The target is a beta-lactamase hydrolase-like protein phosphatase-like domain-containing protein from Hyphomicrobiaceae.

Target sequence: MSQETCSLPKPTEPVELSTSVWVGPAPNPGSLRQLTEAGFRSIINNQPETDEDLLMTPNEVATEAESVGLSYVHIPVEGRNPLEKDVRRFHDALTSLPPPIFAFCKTGGRSASLWAMASVADLDTETLISRCHHIGFDISGIRQKMDMRREMLKDDDE

Starting nanobody, numbered sequentially along the chain: QVQLVESGGGLVQPGGSLRLSCAASGFTFSDYQMNWYRQVPGQGLEWVTSIFRSGITNYADSVKGRFTVSRDNPKSTVSLQMNSLKPEDTGVYYCMALQTGGDEDLHWGQGTQVTVSS

The two are predicted to dock like this:
Amino acid sequence: MSQETCSLPKPTEPVELSTSVWVGPAPNPGSLRQLTEAGFRSIINNQPETDEDLLMTPNEVATEAESVGLSYVHIPVEGRNPLEKDVRRFHDALTSLPPPIFAFCKTGGRSASLWAMASVADLDTETLISRCHHIGFDISGIRQKMDMRREMLKDDDE
Amino acid sequence: QVQLVESGGGLVQPGGSLRLSCAASGFTFSDYQMNWYRQVPGQGLEWVTSIFRSGITNYADSVKGRFTVSRDNPKSTVSLQMNSLKPEDTGVYYCMALQTGGDEDLHWGQGTQVTVSS
Repeated sequence: MSQETCSLPKPTEPVELSTSVWVGPAPNPGSLRQLTEAGFRSIINNQPETDEDLLMTPNEVATEAESVGLSYVHIPVEGRNPLEKDVRRFHDALTSLPPPIFAFCKTGGRSASLWAMASVADLDTETLISRCHHIGFDISGIRQKMDMRREMLKDDDE
Repeated sequence: QVQLVESGGGLVQPGGSLRLSCAASGFTFSDYQMNWYRQVPGQGLEWVTSIFRSGITNYADSVKGRFTVSRDNPKSTVSLQMNSLKPEDTGVYYCMALQTGGDEDLHWGQGTQVTVSS
């Protein structure tokens, strides 16, 4: 517990959560070509248009992504307690978009929470928390929500 | 009533060629990014290639230089020319349509079998 509460600095660039999924802060306007040059094939925008200090609107991201050959989906979430429908959309995007995938919000924390919620069938809760902590995000506050979703999935294989 | 129907699969010897086609209906084809995936036995789906509305293409490293994706918007078709086929290319090939611009809509075809056997 005490070692897991020592937070690392939050990332300023995309950081790896899994072999095909990276998270981090919103890219600057005009910088999406750098993502393709780094090898990314897809991006997921987790910011609602209502976020303060938005660097690009979803439409601006979409336009630039098309121009540089990045696959793009917009899955806006408010805070780190996402709705089940958004978790399902995120999970489907992780399995359907060309990898590797960069998911972003203001800092990457909402994207990391989404990844963890989407991955409960694949990894246990402590592993999910540990991976997010190693890249600077404490998601222990949704531990019970992750456990509840795992149980829900056992009864319903949608 | 969105439909994606793949065709052109079959049995081919190593070093041979096949051309896959995917016929789309039920949506405005020119608004969608088109993609090819393959299911190799014992593995999950593997992304093969994408072609964007603009005509930009991307390829997985394992097929680059051997496969060519193209689209014909008036005919609502996407094609995959596969040359220099290897046994490792064996699998079920699926086309997938992704609506660009941040929409969540995507559609899968039913797949066509490609078997490369020596």

No binder here was made or assayed; all structures and binding effects are predictions.

The first trial made F52W/I56L in CDR2. The binder's Phe52 had packed against target Glu66, Gly69, Leu70 and Ser71, while Ile56 only grazed Glu66, Ser67 and Gly69. Computed binding fell sharply. The variant could not be placed reliably on the target, and the starting design was kept. Tryptophan may be too bulky for this site, though the two replacements were not separated.

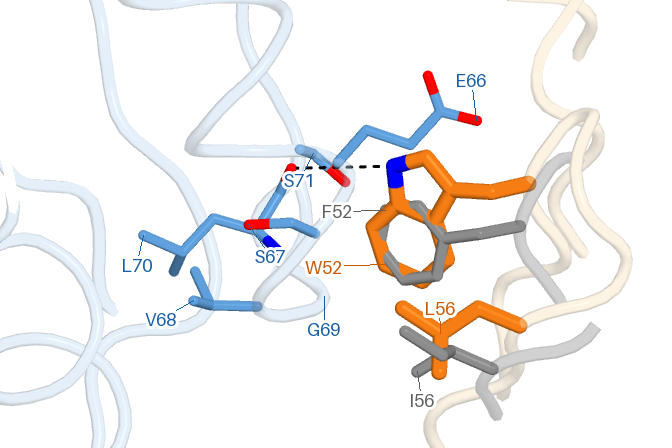
F52W/I56L beside target residues Glu66 to Ser71, with old side chains gray, new ones orange and the target's blue. Here and below, any dashes link polar atoms that lie close in one sampled model; the text goes by what most predictions agree on, which may be fewer bonds.

The second trial made E104W in CDR3, where the glutamate had formed a salt bridge with target Arg89. Computed binding went up greatly, and this became the best design so far. Trp104 packed against the target's Val73, Ile75, Arg89 and Ala93, hydrogen-bonded to the His74 backbone, and bonded to Arg89 through its own backbone. Covering this largely nonpolar patch was probably worth more than the charge pair.

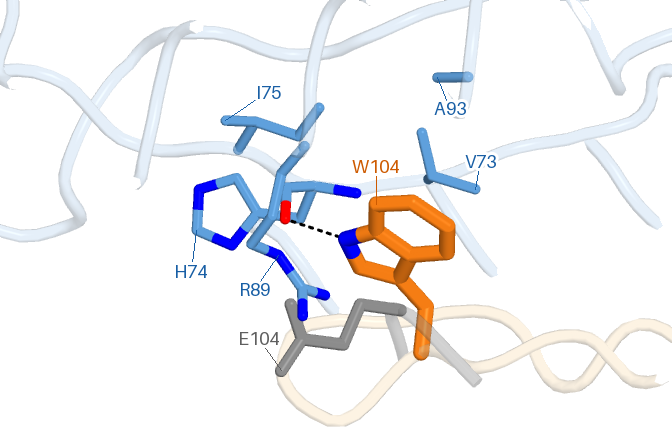
E104W with target Val73, His74, Ile75, Arg89 and Ala93.

The third trial, G102N/W104Y, changed that tryptophan and the binder's Gly102, which had lightly brushed target His74 and Arg89. Computed binding held about level, so Gly102 and Trp104 stayed. Asn102 hydrogen-bonded to His74, while Tyr104 packed on Val73, Ile75 and Arg89 and gained a bond to the Arg89 backbone, but lacked the Ala93 and His74 contacts. Another aromatic ring could apparently serve here, perhaps helped by the asparagine.

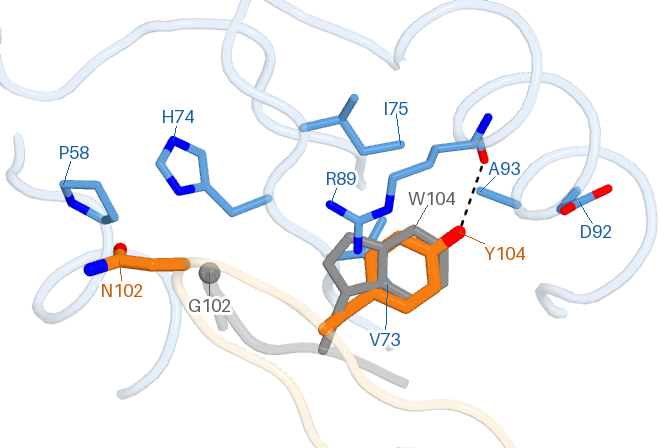
G102N/W104Y with target Val73, His74, Ile75, Arg89 and Ala93 among the residues drawn.

The fourth trial returned to CDR2 with F52E/R53Y. Phe52 had lain against target Glu66 and Gly69 to Ser71, and Arg53 had held Glu66 by a salt bridge, packing and a backbone hydrogen bond. A large drop in computed binding ruled the pair out. No dependable bound structure emerged. Trading a packed ring for a negative charge near Glu66 was a plausible cause, although the tyrosine may have contributed.

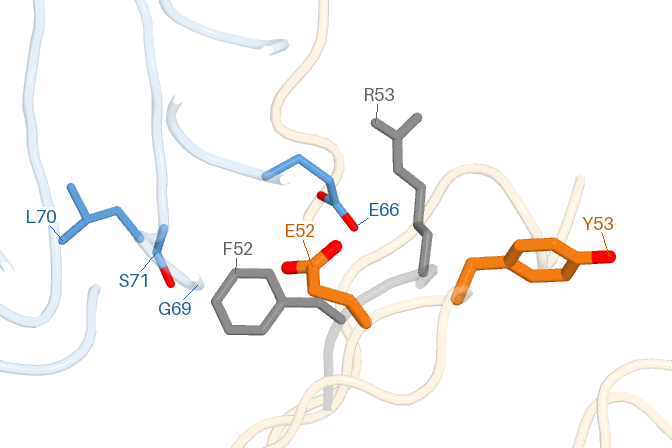
F52E/R53Y, laid onto the earlier design's pose, with target Glu66, Gly69, Leu70 and Ser71.

In the fifth trial, R53I/L106F replaced the same arginine and CDR3's Leu106, which had hardly reached target Ser96. Computed binding went up, and both replacements were carried forward. Phe106 packed against the target's Asp92, Ala93, Ser96 and Leu97. Ile53 kept the packing and backbone bond to Glu66 without the salt bridge, and the binder's Ser54 added a hydrogen bond there. The binder's Tyr37 stopped packing on Ser96, and Trp104 on Ala93. The new ring's broad contact was the likelier source of the gain, but neither replacement was tried alone.

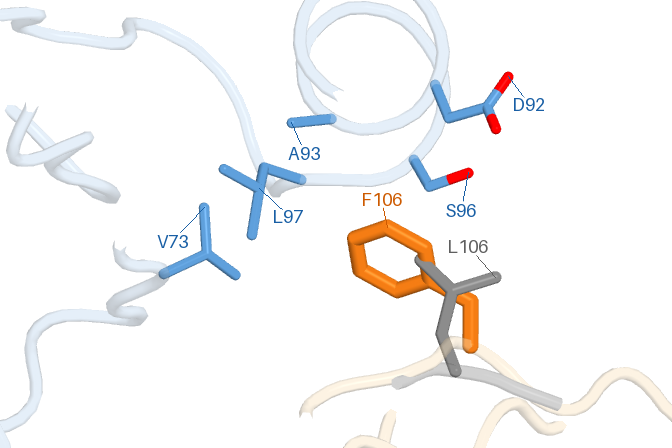
L106F with target Val73, Asp92, Ala93, Ser96 and Leu97.

The sixth trial made D31S at a CDR1 position with no lasting target contact. Computed binding was essentially unchanged, and Asp31 was retained. The serine also stayed clear of the target, which probably explained the indifference. Elsewhere, the binder's Ser54 gained packing on Glu66 and Trp104 lost its backbone bond to Arg89.

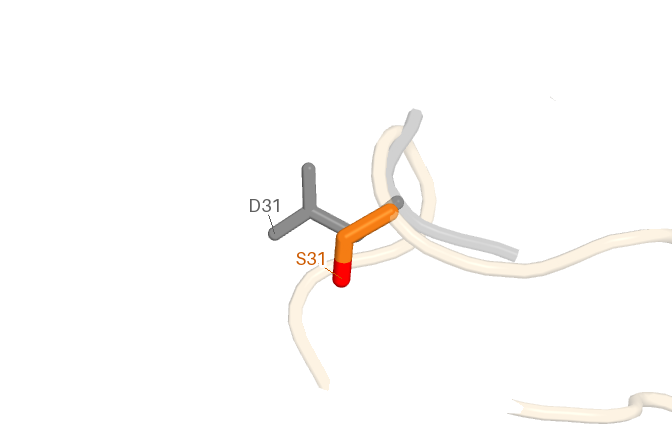
D31S, with no target residue near enough to be drawn.

The seventh trial was I53E/T100I. Ile53 had packed on target Glu66 and bonded to it through the backbone, while CDR3's Thr100 had skimmed target Tyr72. Computed binding went down, and the pair was dropped. Glu53 still packed on Glu66 but put like charges together and lost the backbone bond, and the binder's Phe52 lost its Glu66 contact. Ile100 only grazed Glu66, so repulsion at position 53 seemed the likelier cause.

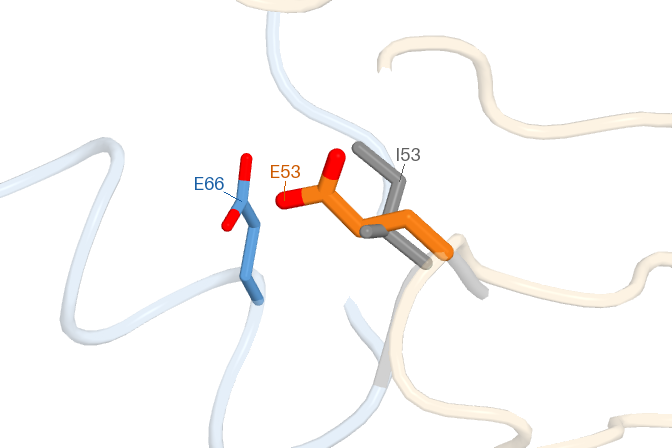
I53E beside target Glu66.

The eighth trial combined T57I/G101S, in CDR2 and CDR3, where neither old residue had touched the target consistently. There was no appreciable change in computed binding, and neither replacement was kept. The new residues were equally detached, and added packing of the binder's Ser54 on Glu66 apparently counted for little.

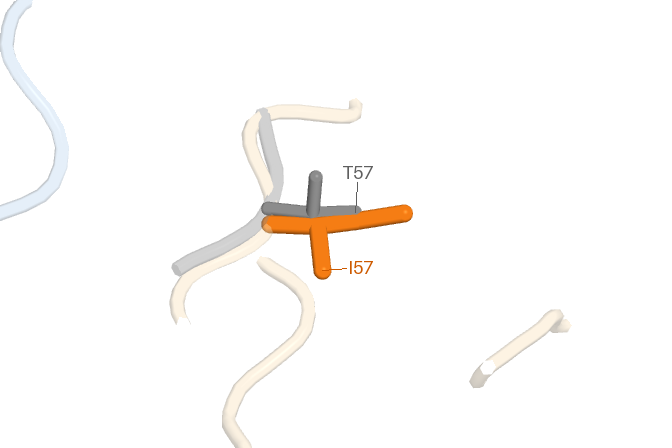
T57I, with no target residue within drawing range.

The ninth trial, G101S/D105P, altered two CDR3 residues that had lacked stable target contacts. Computed binding stayed about the same, as the best design so far remained in place. Ser101 made no steady contact, while Pro105 and Phe106 both gained packing on target Val73. However, the binder's Trp104 lost Val73 and its bond to His74, and Ile56 lost Ser67. Gains and losses may have cancelled.

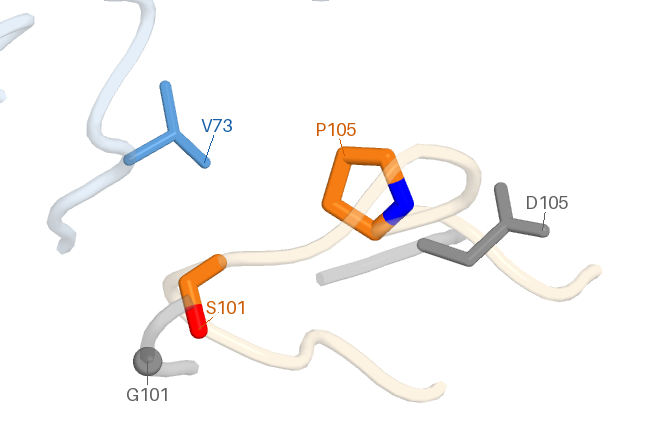
G101S/D105P with target Val73.

The tenth trial made S50G/Y59A in CDR2. Ser50 had just reached target Pro98, and the Tyr59 backbone had hydrogen-bonded to target Arg41. The pair lowered computed binding and was set aside. Gly50 had no steady contact, Ala59 only brushed Arg41, and the binder's Asn58 lost its bond to Gly69. New backbone bonds from the binder's Gly101 to target Tyr72 and His74 did not compensate. Shrinking both side chains may have left CDR2 less well supported.

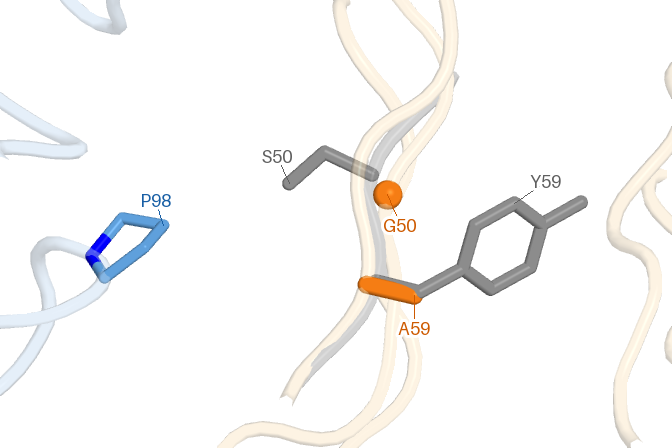
S50G/Y59A with target Pro98.

The eleventh trial was Q99I/T100P in CDR3. Gln99 had made no regular target contact, and Thr100 had been at the fringe of target Tyr72. Up went computed binding, making this the best design so far. Ile99 and Pro100 touched no more than their predecessors. Instead, the binder's Asp105 gained a salt bridge with Arg89, while Trp104 lost its contacts with Val73, His74 and Ile75. These shifts did not clearly explain the gain; the pair may have reshaped or stiffened the loop.

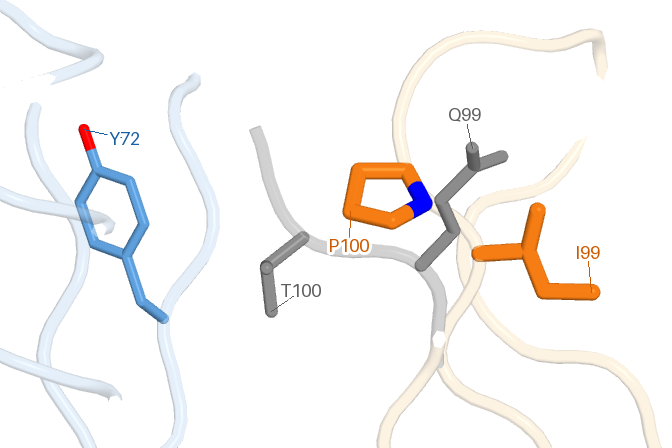
Q99I/T100P near target Tyr72, with the old binder laid onto the new pose.

The twelfth trial made N58S in CDR2, where the asparagine had hydrogen-bonded to the backbone of target Gly69. Computed binding scarcely moved, and Asn58 stayed. The shorter serine made no persistent contact, suggesting that this bond contributed little.

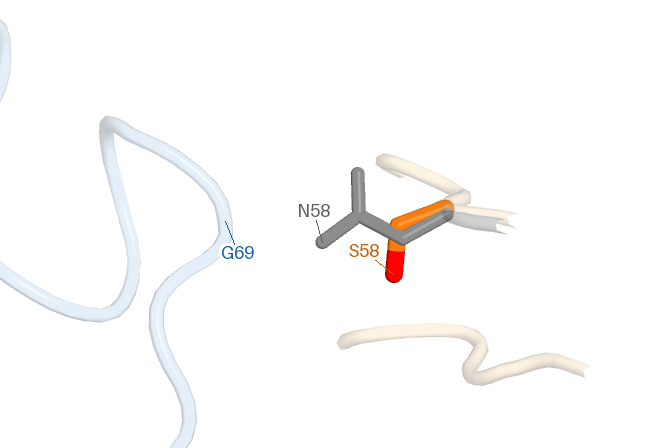
N58S beside target Gly69.

The thirteenth trial, F52H/F106Y, changed two rings. Phe52 had covered target Glu66 and Gly69 to Ser71, and Phe106 had covered Asp92, Ala93, Ser96 and Leu97. Computed binding declined, so both phenylalanines were kept. Tyr106 preserved the same packing. His52 hydrogen-bonded to the Gly69 backbone but packed only on Gly69 and Leu70, while the binder's Trp47 and Ile56 picked up Pro99 and Gly69, respectively. Reduced coverage at position 52 was the likelier cause, though a cost from the tyrosine's hydroxyl could not be excluded.

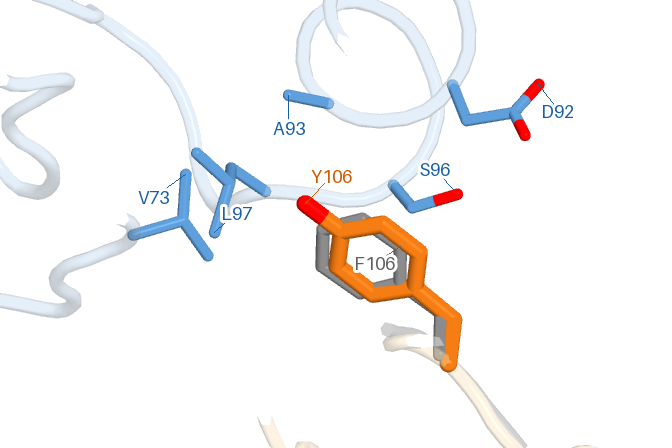
F106Y with target Val73, Asp92, Ala93, Ser96 and Leu97.

The fourteenth trial made F106P alone, replacing the ring that had rested on target Asp92, Ala93, Ser96 and Leu97. Computed binding went down, and Phe106 remained. Proline made no sustained contact, and the binder also lost the Asp105 salt bridge, Trp108's packing on Ser96 and a Ser54 bond to Glu66. New packing by its Tyr37, Ile56 and Leu98 did not make up the difference. The ring probably mattered, although proline may also have distorted the loop.

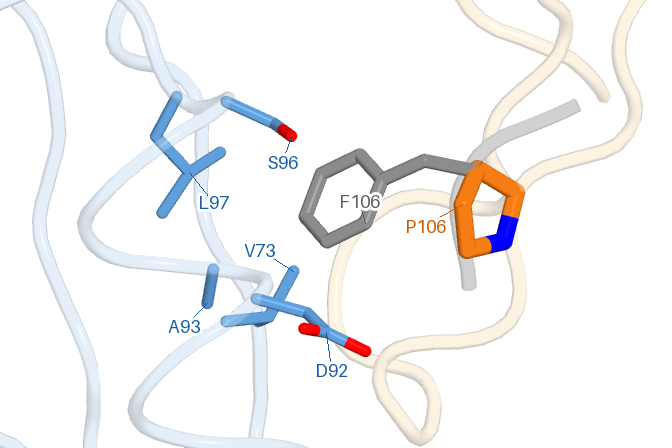
F106P with target Val73, Asp92, Ala93, Ser96 and Leu97.

The fifteenth trial was N58R/D105N. Asn58 had bonded to the target's Gly69 backbone, and Asp105 had paired with target Arg89. The result was lower computed binding, and the pair was not adopted. Arg58 hydrogen-bonded to the backbones of target Val68 and Gly69, Asn105 packed on Val73, and the binder's Ile56 reached Gly69. The binder's Asp103 took over the salt bridge to Arg89, so the contacts left the decline unexplained.

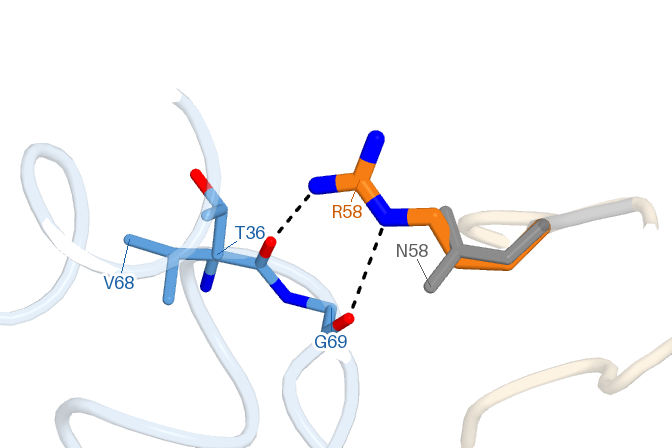
N58R with target Thr36, Val68 and Gly69.

The best design overall came from the eleventh trial and carried R53I/Q99I/T100P/E104W/L106F. Its computed binding was far above that of the starting nanobody, and its interface was predicted with confidence.

Final sequence: QVQLVESGGGLVQPGGSLRLSCAASGFTFSDYQMNWYRQVPGQGLEWVTSIFISGITNYADSVKGRFTVSRDNPKSTVSLQMNSLKPEDTGVYYCMALIPGGDWDFHWGQGTQVTVSS

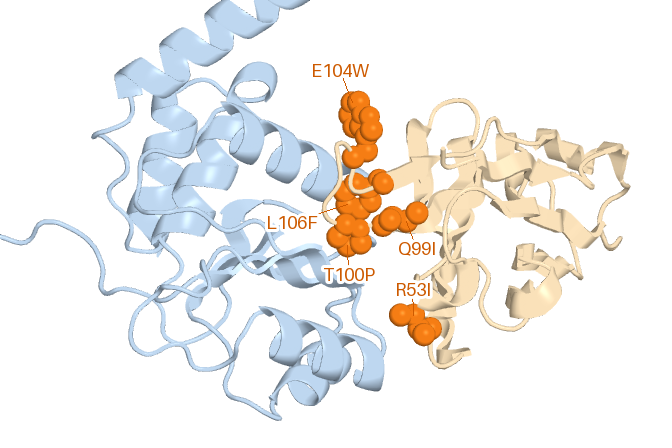
The final complex, with the target pale blue, the binder pale orange and side chains that differ from the start as orange spheres.

Overall, the predictions favored aromatic packing on two parts of this target. Binder Phe52 covered Glu66 and Gly69 to Ser71, and every variant with a larger, charged or more polar residue there lowered computed binding, though each carried a second replacement. Binder Phe106 covered Asp92, Ala93, Ser96 and Leu97, flanked by framework Tyr37 and Trp108 at Ser96. Tryptophan at binder position 104 gave the largest predicted gain, but its packing had faded by the final model, where Asp105 paired with target Arg89 in the Ile99/Pro100 version of the loop.

Around these, the favored design held target Glu66 with Ile53 and Ser54, Ser67 with Ile56, Ser71 with Gln33, Arg41 with Trp47 and Asp61, and Pro98 with Trp47. Binder positions 31, 57 and 101 tolerated the replacements tried, and position 58 accepted serine. The predictions argued against acidic side chains facing Glu66, proline at binder position 106, shrinking Ser50 and Tyr59 together, and combining arginine at 58 with asparagine at 105.